The target is a NifU domain-containing protein from Desulfobacterales, possibly a single domain of it. The binding site is mostly helical, with adjoining loops, and the binder is an antibody Fv. All structures and outcomes here are computed predictions, with no assay behind them.

Target: MENINQLLEGHSQNYREMALQSDQYQPLRDADGYGKRTGQCGDTVEMYLRISNDTIQEVGFQIEGCLNTNACANTLAYMAKGKCMDDAWNLTSSHIIDYLETLPPHENHCADLACGAFYLALKNAQDHKQTPWKKQYQRSVPL

Starting design: VH: QVQLVQSGGGVVQPGRSLKLSCLASGYLIDFDAFNWVKQRPGRGLEWIGRIFAVNDLTHYNQDFKDRFTISRDKSKNTLYLQMNSLRPEDTAVYYCARNSSGALKDWGQGTLVTVSS VL: DIQMTQSPSTLSASVGDRVTITCKASENISNYLSWYQQKPGKAPKLLIYGASTLQTGVPSRFSGSGSGTDFTLTISSLQPDDFATYYCGQSKGSSRTFGQGTKVEVK

Modelled complex:
């Protein structure tokens, strides 16, 4: 078992902060948008969005993955909260990578995975806005 | 495509201050990181610092940290470089530039600052 | 700070020549290296990022290679438009440094 300080050695302050967050963006009950993406390595990211007035009010996620996946998902959630949906589509993996500064290059797919789940959640929320009766049927599934 | 339009340069005496502007046109600067870069006449490029638009977090080259401040005005979609206690060696063209995947992808046209008595 | 050393400082070449410019980092920067072209009176233009990825719209005669500490920009057949000054820049971590530049001029 590696020491967490050793895993974070040589990383930026932004990376360390995002990698260490564990409970900031909990899965949302009754979300307006949901998206799940599984990467080739088996890592998963699930994204939950609560939308009000076309603005992302709350973001939640759940991951199965490494410290890098957690850093990327936290960064994405941090950037997405408070953004209107139209602007949120402009959030990319490059933004996450630039913010973290020291994400290992071979782990860039973690940023892609987080963004992929996020885009699915945005699309899901957009579909509910256009067809709200489908949202009612989906809410019949208990947690 | 992001377009960065710079303004605010000019001739100024030593010891004075100047504030440079960099307007992001056709693009909302909510997620990007932006840099300021100095180039003295006939010289190479020197990085001044960077701001993350998401939270206004800045990082500076230590040579500039005590006199230069990077900021932005979200409502005007504009980045600023505040330069204080100007010296003759601050005579240069100043560029703003947008990050993408670690590189400086989009550059402003540059603003000439001349510091002379 | 990570020091970036370019070679050569000045290079005389003719149209059609193969041009090679090198950049050495003072420590391992993985592939966080970019190449820029600058013409007099103009802003720098990104050519290559990630050490070897060609920026959209840049001619395929430009290529980049290397990782870690040693990097190379190659122009396979120099064109009149390529006479300019070239810079490498590192982007590992929070700070950035550039090489001192390589001026490619007419022989």
């Amino acid at each position: 078992m590696e020491n967490i300080n050793q895993l974070l050695e040589g990383h930026s302050q932004n990376y360390r902060e995002m990698a260490l967050q564990s409970d900031q963006y909990q899965p949302l009950r009754d979300a307006d948008g949901y998206g799940k993406r599984t990467g080739q390595c088996g890592d998963t990211v699930e994204m939950y969005l609560r939308i009000s007035n076309d603005t992302i009010q709350e973001v939640g996620f759940q991951i199965e993955g490494c410290l890098n996946t957690n850093a990327c998902a936290n960064t994405l959630a941090y950037m997405a909260k408070g953004k209107c949906m139209d602007d949120a589509w402009n959030l990319t993996s490059s933004h996450i990578i630039d913010y973290l500064e020291t994400l290992p290059p071979h782990e860039n797919h973690c940023a892609d995975l987080a963004c992929g789940a996020f885009y699915l959640a945005l699309k899901n929320a957009q579909d509910h806005k256009q067809t709200p009766w489908k949202k009612q049927y989906q809410r019949s599934v208990p947690l | 495509q992001v377009q960065l339009v710079q303004s605010g340069g000019g001739v100024v005496q030593p010891g004075r201050s100047l504030k440079l502007s960099c307007l992001a046109s056709g693009y909302l600067i909510d997620f990007d990181a932006f840099n300021w870069v100095k180039q003295r006449p006939g010289r190479g490029l020197e990085w001044i610092g960077r701001i993350f638009a998401v939270n206004d977090l800045t990082h500076y080259n230590q040579d500039f940290k005590d006199r230069f401040t990077i900021s932005r005005d979200k409502s005007k979609n504009t980045l600023y470089l505040q330069m204080n206690s100007l010296r003759p060696e601050d005579t240069a063209v100043y560029y703003c530039a947008r990050n993408s995947s670690g590189a400086l992808k989009d550059w402003g046209q540059g603003t000439l600052v001349t510091v002379s008595s | 700070d990570i020091q970036m050393t370019q070679s050569p400082s000045t290079l005389s070449a003719s149209v059609g020549d193969r041009v090679t410019i090198t950049c050495k980092a003072s420590e391992n920067i993985s592939n966080y290296l970019s190449w820029y072209q600058q013409k007099p009176g103009k802003a720098p233009k990104l050519l290559i990022y990630g050490a070897s990825t060609l920026q959209t719209g840049v001619p395929s005669r430009f290529s980049g290679s290397g990782s870690g500490t040693d990097f190379t920009l190659t122009i396979s057949s120099l064109q009149p438009d390529d006479f300019a000054t070239y810079y490498c820049g590192q982007s590992k971590g929070s700070s950035r440094t550039f090489g001192q530049g390589t001026k490619v001029e007419v022989k």

Numbering runs sequentially along each chain. Binder residues are marked heavy or light; the rest are the target's.

## Heavy 27 and 31

Heavy Y27 has no stable contact, while heavy F31 rests against M79, K83, D87, N90, L91 and H95. Do heavy Y27->Q and F31->A weaken predicted binding?

Yes, greatly. The variant finds no reliable placement. Losing the broadly packed ring is the likely cause, though the mutations are not tested separately.

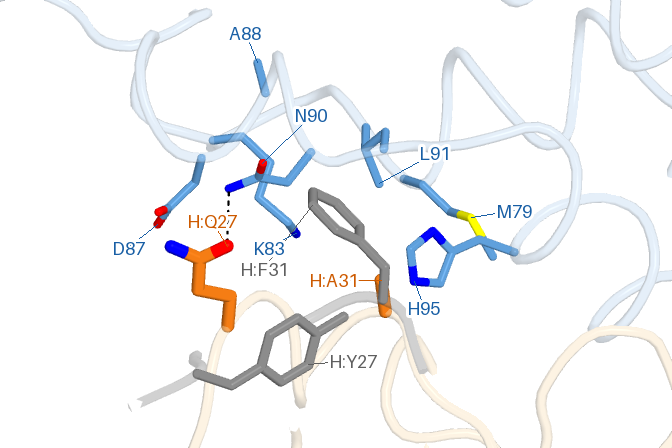
Heavy F31->A and Y27->Q near M79, L91 and H95, with old side chains gray, new ones orange and target residues blue. Here and below, any dashes link polar atoms that lie close in one sampled model; the description keeps to bonds found in a majority of the models.

## Heavy 28, 30 and 32, light 30

Heavy L28 touches D87, heavy D30 lies against K83 near the like-charged D87, heavy D32 hydrogen-bonds to H95, and light S30 grazes P105. Should a variant with heavy L28->R, D30->N, D32->V and light S30->T bind worse?

Yes, it is predicted to be far worse. Heavy N30 bonds to D87, but heavy R28 and light T30 hold no contact, heavy V32 only brushes H95, and light S94 releases E101. These losses probably outweigh the gain.

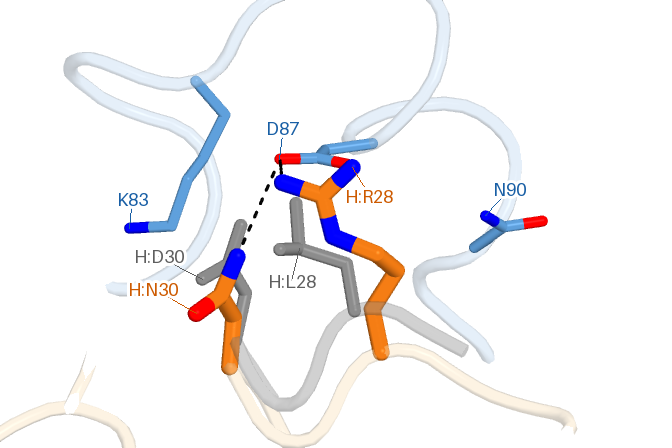
Heavy D30->N and L28->R beside K83, D87 and N90.

## Heavy 57 and 100 to 102

Heavy L57 grazes N14, and heavy S100 grazes S94 and D98. Heavy S101 hydrogen-bonds to S94, and both it and heavy G102 make backbone bonds with D98. Do heavy L57->Q, S100->D, S101->E and G102->F compromise modelled binding?

They do, severely, leaving no dependable pose. Two new acids near D98 may repel it, and phenylalanine may crowd the loop.

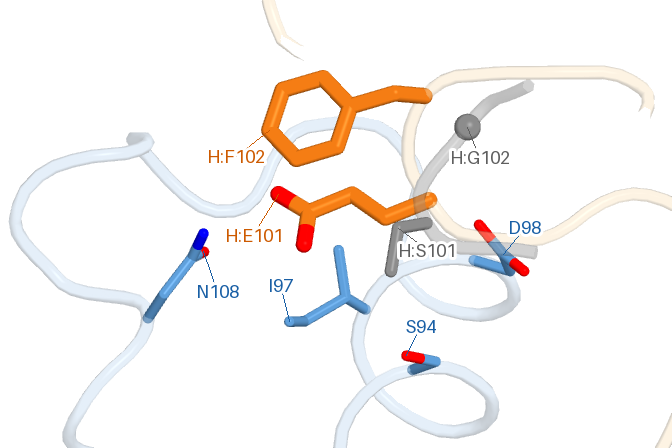
Heavy S101->E and G102->F, overlaid on the earlier pose, near S94, I97 and D98.

## Heavy 52 and 99

Heavy F52 lies against D98, Y99 and E101, and heavy N99 against D98. Do heavy F52->L and N99->L help or harm predicted binding?

They harm it greatly, and the variant's position becomes uncertain. Leucine may lack the ring's flat packing surface and make a poor neighbour for the charged D98.

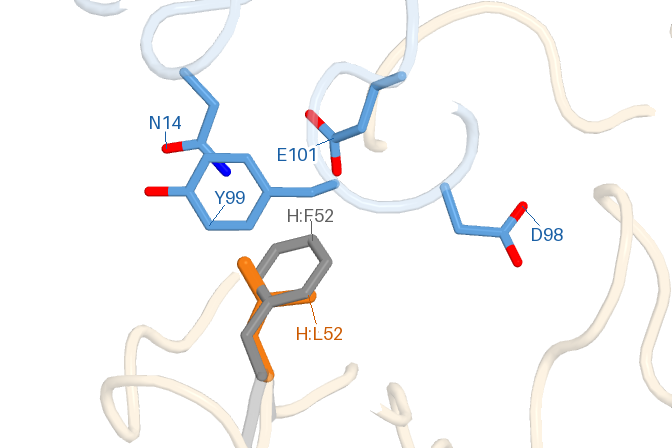
Heavy F52->L beside D98, Y99 and E101.

## Heavy 52, 57 and 100, light 32

Heavy F52 covers D98, Y99 and E101, while heavy L57 and S100 make glancing contacts. Light Y32 bonds to the L103 backbone and rests on P105. Are heavy F52->A, L57->F, S100->R and light Y32->R expected to enhance or reduce affinity?

They are expected to reduce it sharply. No clear pose emerges, plausibly because two contacting rings disappear together.

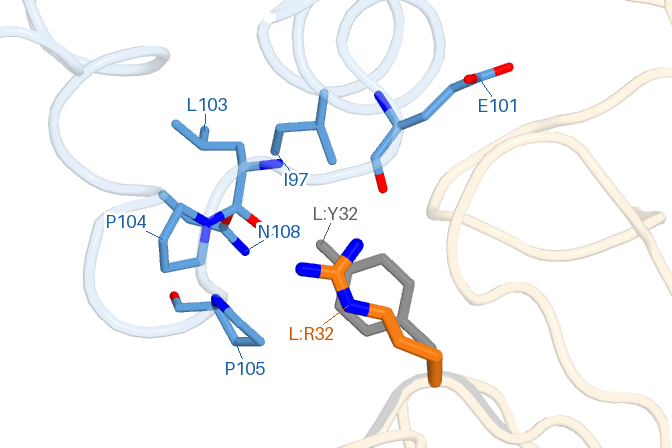
Light Y32->R, overlaid on the earlier pose, near L103, P104 and P105.

## Heavy 57 and 100

Heavy L57 just reaches N14, and heavy S100 just reaches S94 and D98. Do heavy L57->K and S100->I make a weaker binder?

No, the prediction is a stronger one, and this variant replaces the start as the working design. Heavy K57 hydrogen-bonds to N14, while heavy I100 remains marginal. Lysine's long reach and charge probably suit this polar edge near E17, though isoleucine may contribute.

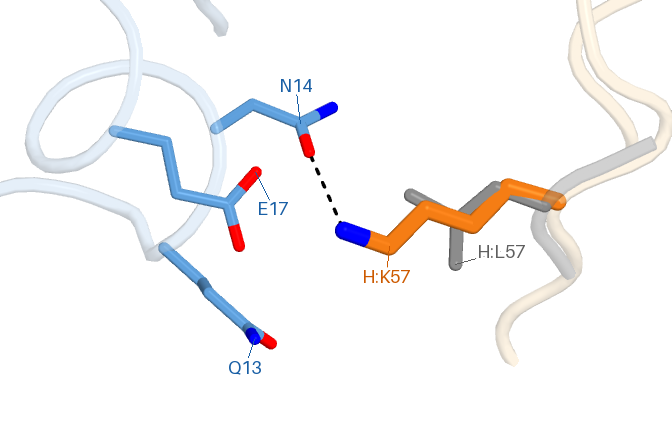
Heavy L57->K beside Q13, N14 and E17.

## Light 93 and 94

Light G93 skims E101 and T102, and light S94 hydrogen-bonds to E101. Should the variant with light G93->A and S94->T bind worse than the working design?

Yes, worse by prediction. Light A93 has no lasting contact, light T94 loses the hydrogen bond, and heavy F52 leaves D98. The added methyl groups may shift the loop away from E101.

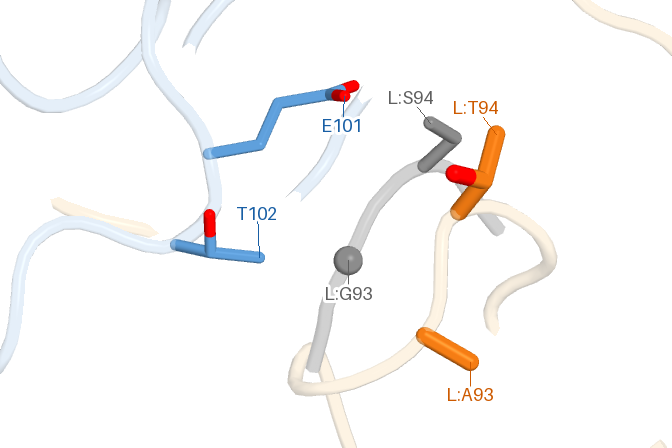
Light S94->T and G93->A beside E101 and T102.

## Heavy 31 and 99

Heavy F31 nestles among M79, K83, N90, L91 and H95, and heavy N99 touches D98. Do heavy F31->Y and N99->G compromise predicted binding?

Yes, badly. Heavy Y31 keeps the ring's contacts and adds D87, but heavy G99 loses D98, and light Y32 loses its bond to L103. Glycine may loosen the loop, or the hydroxyl may fit poorly.

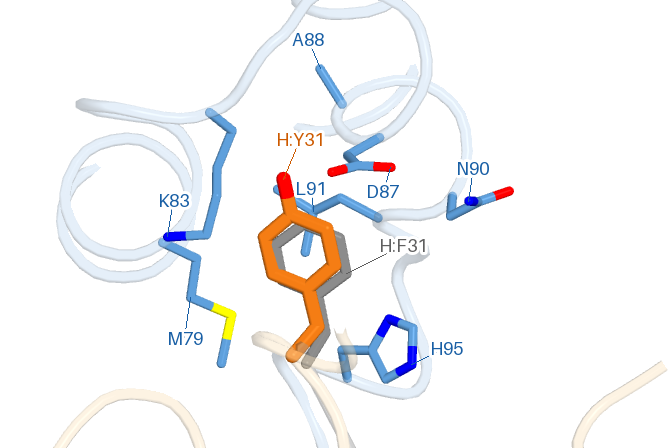
Heavy F31->Y among M79, K83, D87, L91 and H95.

## Heavy 32 and 100

Heavy D32 hydrogen-bonds to H95, and heavy I100 brushes S94 and D98. Do heavy D32->S and I100->H help or harm?

Neither, really: predicted binding is about the same, and the working design stands. Heavy S32 keeps the H95 bond, suggesting that a negative charge is optional there. Heavy H100 bonds to S94, perhaps offsetting heavy F52's lost contact with D98.

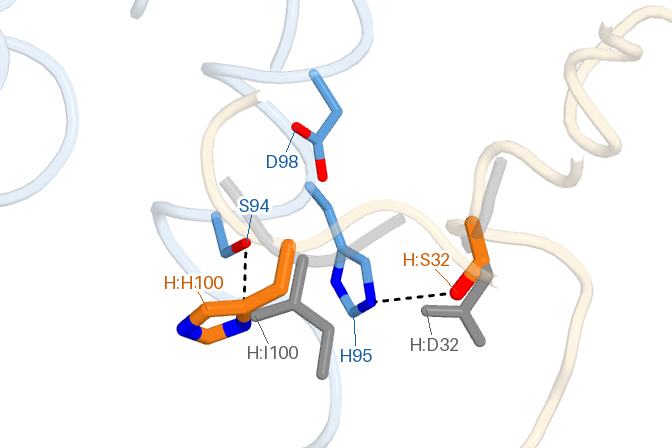
Heavy I100->H and D32->S beside S94, H95 and D98.

## Heavy 31 and 52

Heavy F31 occupies the patch around M79 and L91, and heavy F52 the one around Y99. Are heavy F31->L and F52->V expected to raise or lower affinity?

They are expected to lower it steeply, with no trustworthy pose. Both replacements are hydrophobic, so size and shape probably matter too.

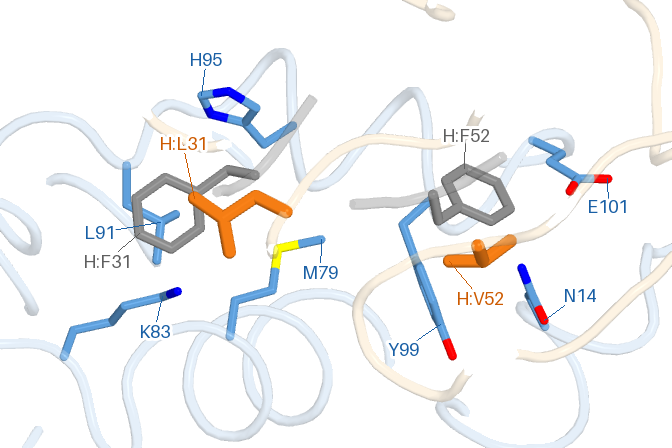
Heavy F31->L and F52->V near M79, L91, H95 and Y99.

## Heavy 101 and 102

Heavy S101 bonds to S94 and, like heavy G102, makes a backbone bond with D98. Do heavy S101->N and G102->N weaken modelled binding?

No, they strengthen it, and both join the working design. The two asparagines keep backbone bonds with D98, and heavy N101 has one with S94, although heavy L28 slips from D87. Neutral polar side chains seem to fit here, but the contacts do not clearly explain the gain.

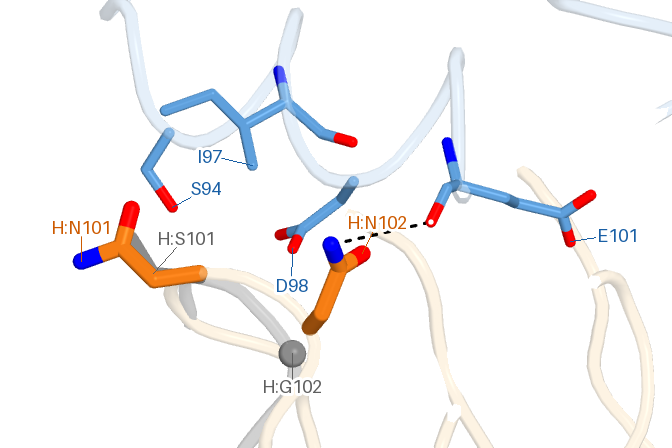
Heavy S101->N and G102->N beside S94, I97 and D98.

## Heavy 31 and 99 again

Heavy F31 spans M79, K83, N90, L91 and H95, while heavy N99 meets D98. Should a variant with heavy F31->N and N99->H bind worse?

Yes, far worse in the prediction. Heavy N31 bonds to K83 and keeps L91 and H95, but loses M79 and N90. Heavy H99 still meets D98, while heavy F52 leaves it and heavy N101 loses its S94 bond. One hydrogen bond probably cannot replace the ring's packing.

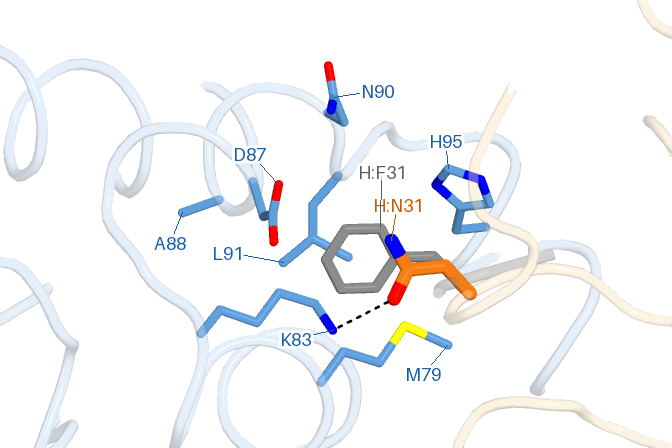
Heavy F31->N among M79, K83, N90, L91 and H95.

## Heavy 52 and 55

Heavy F52 sits on D98, Y99 and E101, and heavy N55 hydrogen-bonds to Y78 and Y99. Do heavy F52->W and N55->V compromise predicted binding?

Yes, heavily. Heavy W52 bonds to the D98 backbone and retains Y99 and E101, and heavy K57 gains Y99. But heavy V55 merely touches Y78, heavy V54 loses both tyrosines, and heavy N101 loses its S94 bond. Valine cannot bond to the tyrosine hydroxyls, and the larger ring may displace the loop.

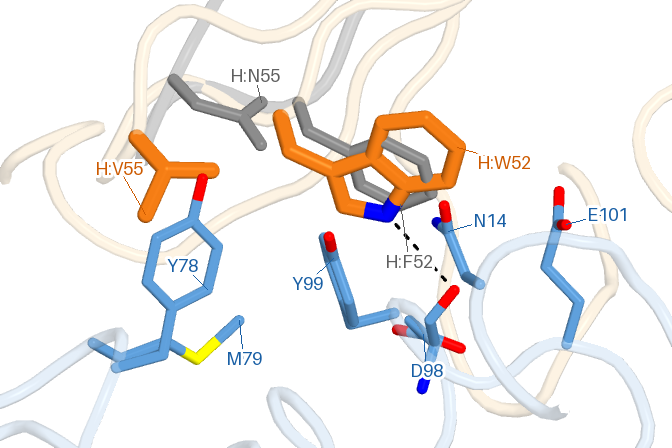
Heavy F52->W and N55->V beside Y78, D98, Y99 and E101.

## Heavy 28, 54 and 55, light 31

Heavy L28 grazes D87, and light N31 grazes P105. Heavy V54 contacts Y78, M79 and Y99, and heavy N55 bonds to both tyrosines. Do heavy L28->N, V54->I, N55->D and light N31->T help or harm predicted binding?

They help, and all are kept. Heavy N28 settles against D87, heavy I54 keeps valine's partners, and heavy D55 both bonds to and presses against the tyrosines. Light T31 stays peripheral, and heavy D30 is no longer close to D87. Snugger packing and less repulsion are plausible reasons, though no mutation is isolated.

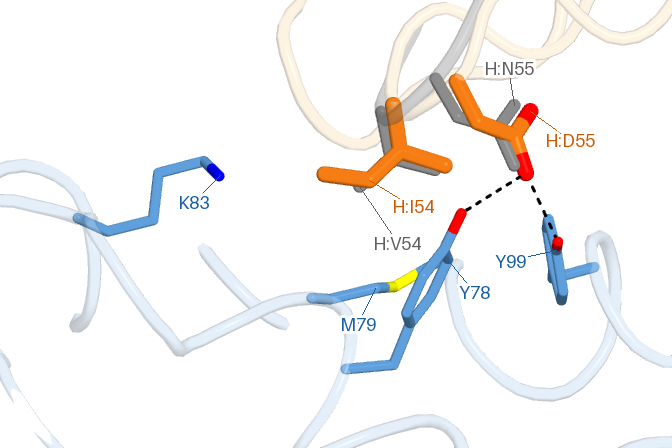
Heavy V54->I and N55->D beside Y78, M79 and Y99.

## What the target wants

That last variant is the best overall, with a confidently modelled interface and far better predicted binding than the start. It carries heavy L28->N, V54->I, N55->D, L57->K, S100->I, S101->N and G102->N, plus light N31->T.

Final design: VH: QVQLVQSGGGVVQPGRSLKLSCLASGYNIDFDAFNWVKQRPGRGLEWIGRIFAIDDKTHYNQDFKDRFTISRDKSKNTLYLQMNSLRPEDTAVYYCARNINNALKDWGQGTLVTVSS VL: DIQMTQSPSTLSASVGDRVTITCKASENISTYLSWYQQKPGKAPKLLIYGASTLQTGVPSRFSGSGSGTDFTLTISSLQPDDFATYYCGQSKGSSRTFGQGTKVEVK

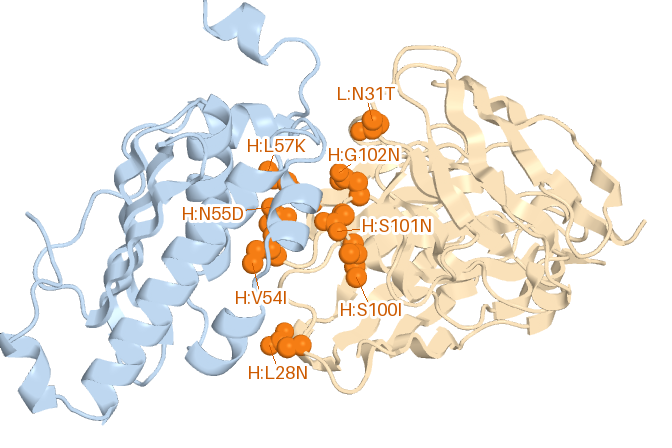
The final complex, with the target pale blue, the binder pale orange and side chains that differ from the start as orange spheres.

The predictions favor phenylalanine at heavy 31, against M79, L91 and H95, and at heavy 52, against D98, Y99 and E101. Every variant replacing either fares far worse, though always with other mutations present. Around Y78 and Y99, they favor a branched hydrophobic residue at heavy 54 and a hydrogen-bond acceptor at heavy 55. Beside these, heavy K57 bonds to N14 and Y99 and forms a salt bridge with E17.

They also favor a small polar partner for H95 at heavy 32 and asparagines at heavy 99, 101 and 102 around D98. Heavy R50 and light S94 hold E101, while light Y32 bonds to the backbone of T102 and L103 and rests on P105. Heavy 100 appears more tolerant.

The predictions argue against crowding acids near D98, enlarging light 93 and 94 together, or giving up aromatic packing for a lone hydrogen bond.